The patch this nanobody covers is a strand face, with neighbouring loops and a helical stretch, on an actinomycete SseB N-terminal domain-containing protein. All structures and binding outcomes here are computed, not measured.

Target: MSYSVFVQRFAHGDAAPMDDALAQELLAPYVVRSEPEFGFVRIAASDGGRADVYASPGSLMVSRFSWGGILDVLAGLVERLDAVLLLQEGVAVLATAGQRAHLPPELQPDAVVVDLTGAAVRAVIEGL

Starting nanobody: QVQLVESGGGLVQPRGSLRLSCAASGFTLRFSGMSWYRQAPGKEREMVSTIYFNGNFINYSDSVKGRFTISRDNAKNTVYLHMNSLKPEDTAVYYCNAERIRGNPWGQGTQVTVSS

Modelled complex:
């Protein structure tokens, strides 16, 4: 089956709300298919890479994603939404060191701080 | 080291019920995803159900929707597949898999046989 990652905000050791309206706004330029009653959009990056994005309050699940341009889109979402990228293996990719303390304790030891770009995200995933 | 052990299979009559277990070690299920797959003789392995991070996202294949329920017990680091209204076409070896980027080897699975 497909590998999934999550755009998820944390604060004070727990999941926290993120700006869902901003998330939709940031995704909008990339949307090639939308099924709003299911919280679903398919996005495409300029390099032809695709991903399926499922929204629920405070969380985006990203599945069936190509590497390359899609990872740049995800890195931008994470930065703009003050979120982290949670990998399916339970590794959180952080934009700043300060975000580590906001994670649930179980996620803190394996979290990685990167300069948040698609290439950095790819490198973390490849190192798993 | 990541390990997944399936159990709970058996012989059951049509319209019966069964609960499969997938016990995980070497990682924490709470912040991870898990899928059930099945393979009948001479058929390709197919996805049955998936549960993702925190349980907000759950998928079922059309063939099992409404009859099977996936759940997890984070304290036991275990995912369950609750199978109800079983049919002969549900006969298969059932496997679980963590869907990691590098993949996981398939285990032995657990046999489910539905017959009168």

Numbering is sequential, not Kabat. Mutations are always in the nanobody, and the parent is the best design so far.

Round 1 is F57G/I101F. F57 in CDR2 rests on target F6, Y54, A55, S56 and M61, while I101 in CDR3 touches target Y3, I125 and L128 and makes a backbone hydrogen bond to E89. Engineered into the parent, the pair greatly loosens predicted binding. No reliable pose emerges. Losing a broadly packed ring to glycine is a plausible cause, though the mutations aren't separated.

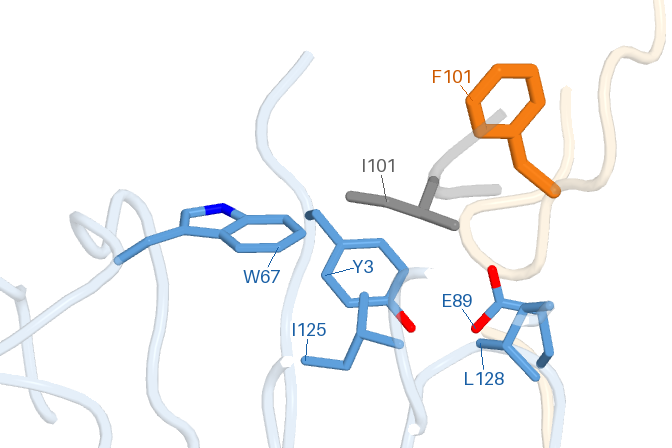
I101F overlaid on the earlier pose near target Y3, I125 and L128, with the old side chain gray, the new orange and target residues blue. In every panel, a dashed line is a polar contact in that particular model; the discussion ignores those that don't recur across predictions.

Round 2 is S32R/N56F. S32 in CDR1 hydrogen-bonds to the backbone of target Q88, and N56 in CDR2 only grazes target S56. The pair is expected to weaken the complex greatly. Placement becomes uncertain, perhaps because two larger side chains are hard to accommodate together.

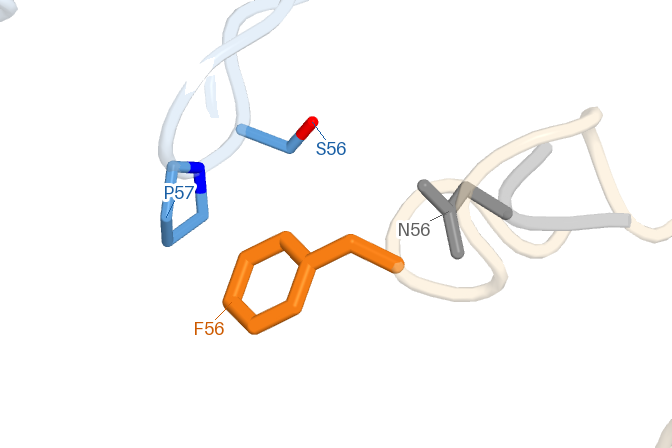
N56F beside target S56 and P57.

Round 3 is F31Y/Y52R. F31 in CDR1 lies against target P104, E106 and L107, and Y52 in CDR2 against S4, F6 and M61. The substitutions sharply reduce predicted affinity. The model finds no dependable fit, possibly because both add polarity at largely greasy contacts.

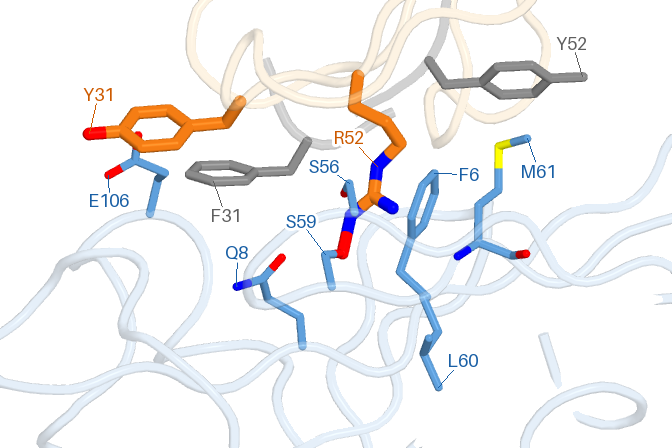
F31Y/Y52R with target F6, M61 and E106.

Round 4, F31K/S32R, replaces the ring on target P104 and L107 and the serine bonded to Q88. According to the prediction, this variant binds far worse than the parent. Its pose is unresolved, and lysine is probably a poor stand-in for a packed ring.

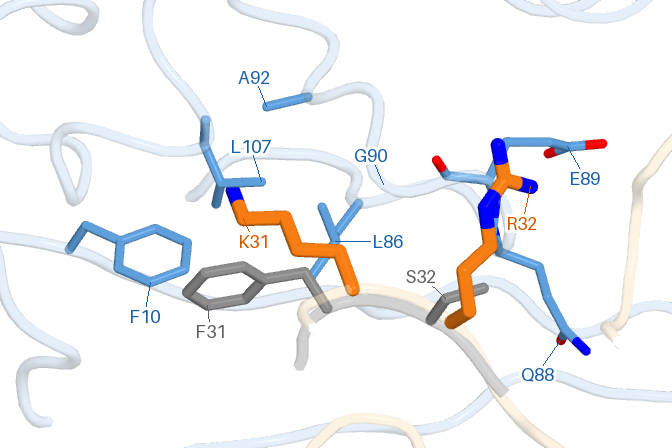
F31K/S32R overlaid on the earlier pose near target F10, Q88 and L107.

Round 5 is R30D/F53I. R30 in CDR1 forms a salt bridge with target E106, and F53 in CDR2 contacts target F6, Q8 and L86. The predicted result is a large regression. No convincing arrangement appears. Aspartate could repel E106, and β-branched isoleucine may also fit badly.

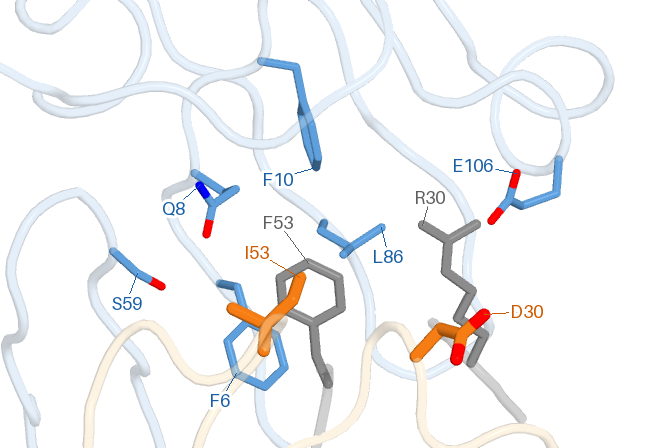
R30D/F53I with target F6, L86 and E106.

Round 6, F57L/I101N, changes the ring spanning target Y54 to S56 and the isoleucine on I125 and L128. Together they loosen modelled binding severely. The docking is unsettled, and I suspect lost hydrophobic surface at either site.

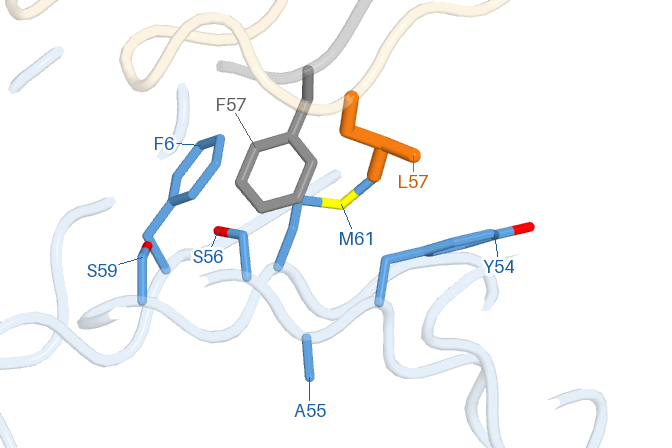
F57L near target F6, Y54 and M61.

Round 7 is S32H/I101Y, replacing the hydrogen-bond partner of target Q88 and the side chain against Y3, I125 and L128. Expect a plainly weaker complex. The rings might crowd their neighbours, but there is no trustworthy pose to check.

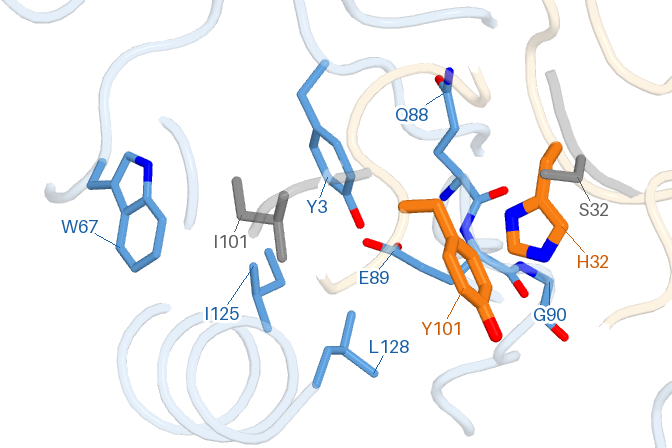
S32H/I101Y overlaid on the earlier pose near target Y3, Q88 and I125.

Round 8 is F31L/R102S. F31 sits on target P104, E106 and L107, while R102 in CDR3 touches target L128 and hydrogen-bonds to its backbone and that of E126. Computed affinity drops steeply. No clear binding mode remains, and the shorter side chains may not reach those partners.

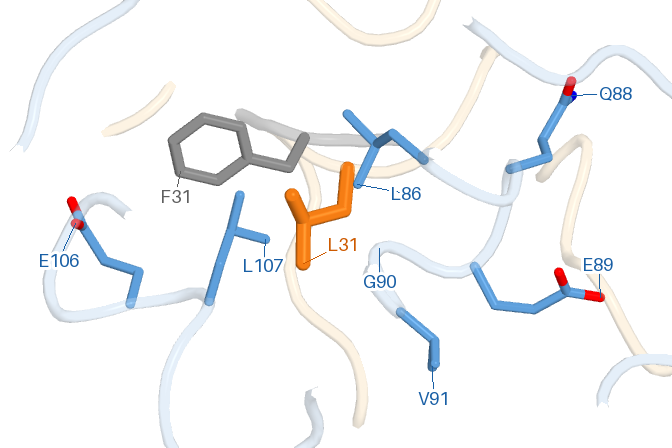
F31L overlaid on the earlier pose near target E106 and L107.

Round 9 is Y52K/R100K. Y52 covers target S4, F6 and M61, and R100 in CDR3 leans on target E89. The variant is predicted to bind much worse than the parent. Its position is ambiguous. As in round 3, a positive charge at 52 probably suits F6 and M61 poorly.

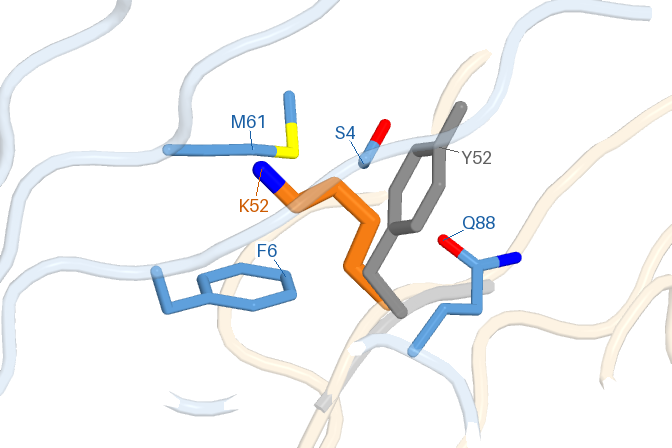
Y52K beside target S4, F6 and M61.

Round 10, S32R/F53L, changes the serine bonded to target Q88 and the ring on F6, Q8 and L86. The prediction is a clear improvement, so this becomes the parent. R32 hydrogen-bonds to the backbone of target E89, and L53 keeps only F6. F31 trades target E106 for F10 and A15, and N56 gains a backbone hydrogen bond to target S56. Meanwhile Y52 loses target S4, and nanobody A98 loses its bond to Q88. Perhaps leucine lets the loops settle differently. S32R also appears in two losing pairs, so context seems to matter, and neither mutation earns sole credit.

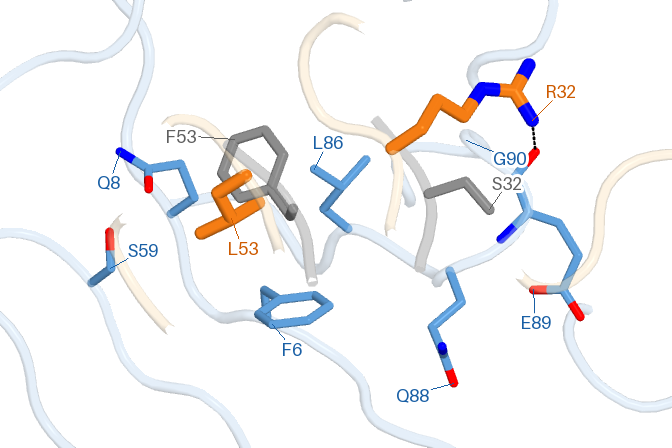
S32R/F53L with target F6, Q88 and E89.

Round 11 is F57L/R100D. F57 now also reaches target S59 and L60, while R100 lies along target Y3, Q88 and E89. In the new parent, the pair greatly loosens predicted binding. No credible pose results. Leucine likely covers less surface, and aspartate could repel E89.

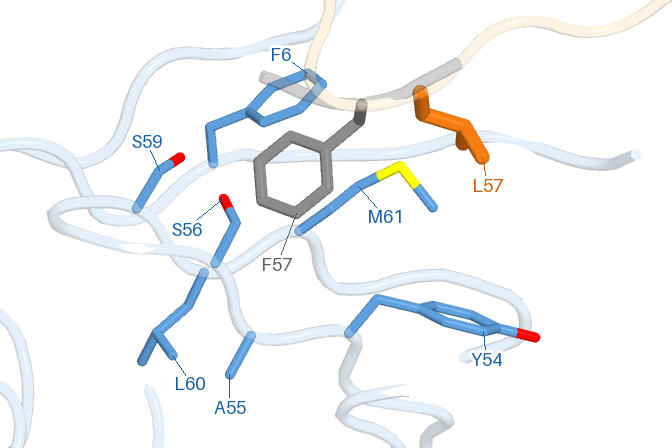
F57L near target F6, Y54, L60 and M61.

Round 12 is L29I/I101Y, in CDR1 and CDR3. Neither old residue touches the target consistently in this parent. The pair is expected to strengthen the complex, and it is carried forward. Neither new residue makes lasting contact, but R100 gains a salt bridge with target E89. The effect may be indirect, through loop shape, and the contacts don't say which mutation is responsible.

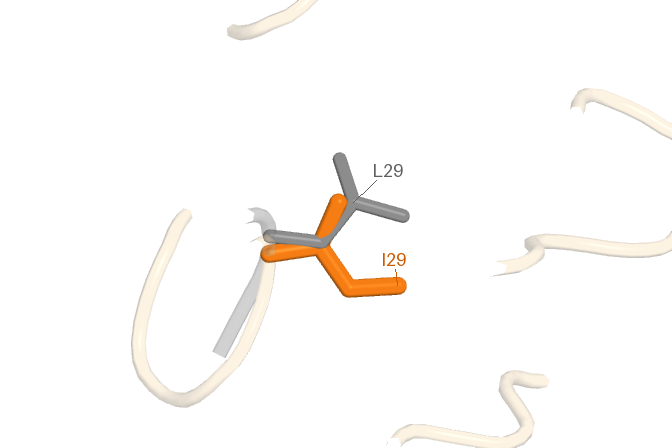
L29I, with no target residue close enough to draw.

Round 13 is L53W/N104S. L53 touches target F6, while N104 in CDR3 has no persistent contact. The substitutions strongly reduce predicted affinity. The pose becomes doubtful, and tryptophan's bulk is my main suspect.

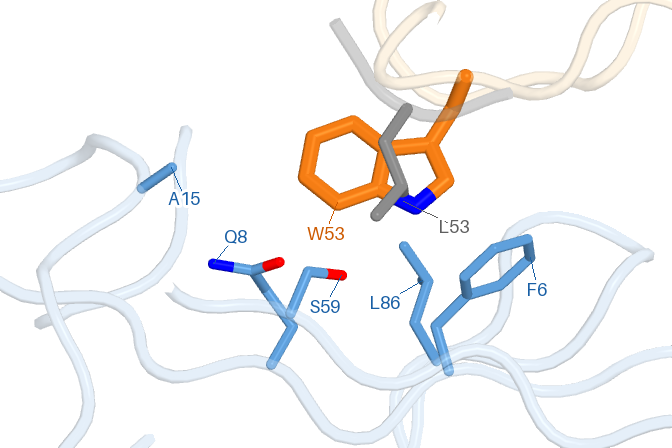
L53W near target F6, Q8 and L86.

Round 14 is L53W/N56D. L53 rests on target F6, and N56 hydrogen-bonds to target S56 and S59. The model has this variant binding far worse than the parent. W53 reaches target F6, Q8 and L86, and D56 bonds to S56 but not S59. F31 swaps target A15 for E106, and F57 loses S59 and L60. The big ring may gain its contacts at its neighbours' expense.

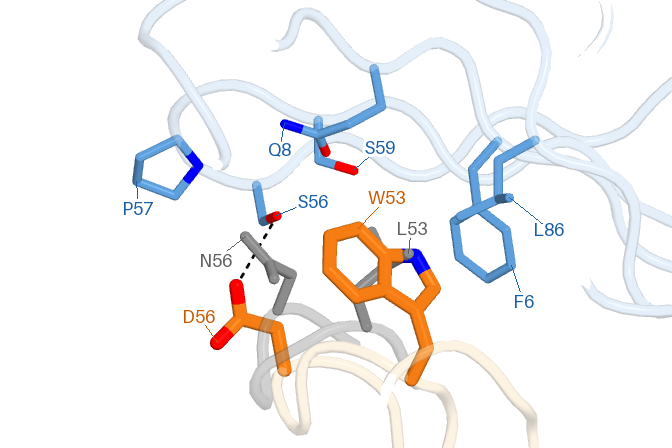
L53W/N56D with target F6, S56 and S59.

Round 15 is G33A/L53W. G33 in CDR1 has no regular target contact, and L53 again starts on target F6. This is a large predicted regression. A33 just brushes target Q88, and W53 again covers F6, Q8 and L86. F31 repeats its swap, N56 loses its backbone bond to target S56, and F57 loses S59. These losses echo round 14 and point toward tryptophan, although it is never tested alone.

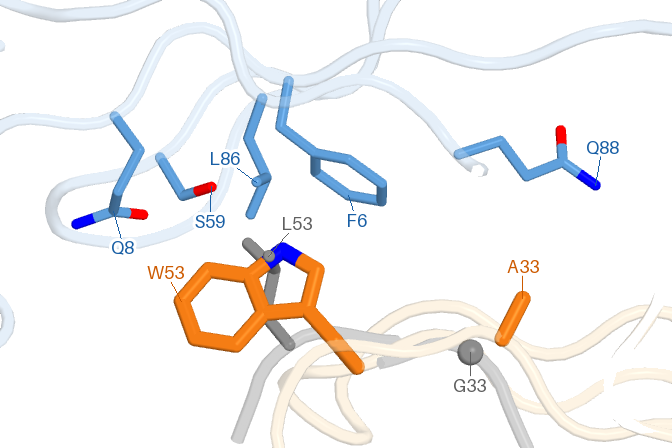
G33A/L53W with target F6, L86 and Q88.

The best design is L29I/S32R/F53L/I101Y, from round 12. It is predicted to bind far better than the start, with moderate confidence in the interface.

Final nanobody: QVQLVESGGGLVQPRGSLRLSCAASGFTIRFRGMSWYRQAPGKEREMVSTIYLNGNFINYSDSVKGRFTISRDNAKNTVYLHMNSLKPEDTAVYYCNAERYRGNPWGQGTQVTVSS

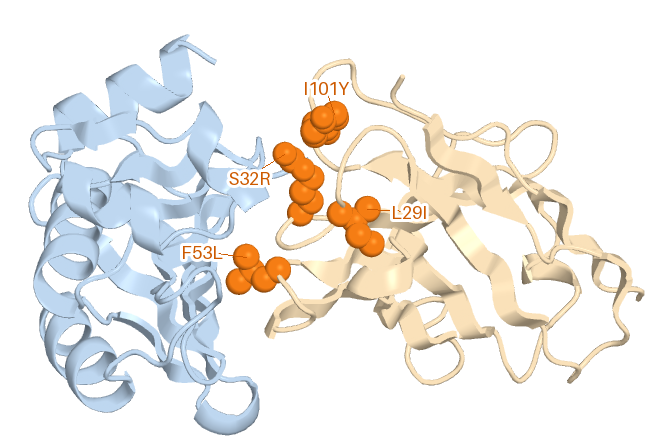
The final complex, target pale blue and nanobody pale orange, with changed side chains as orange spheres.

For this target, the predictions favor a hydrophobic core with arginines around it. Keep F57 and Y52 over target F6 and M61, and F31 against target F10, A15, P104 and L107. At 53, leucine on target F6 is favored in combination with R32, which bonds to the E89 backbone. N56 supplies hydrogen bonds to target S56 and S59. Salt bridges join R30 to target D14 and E106, R100 to E89, and R102 to D110. I29 and Y101 are favored as a pair despite lacking steady contact.

The predictions argue against tryptophan at 53, smaller side chains at 57, replacing F31, positive charge at 52, and aspartate at 30 or 100. Every round changes two residues, so each single-position preference remains an inference.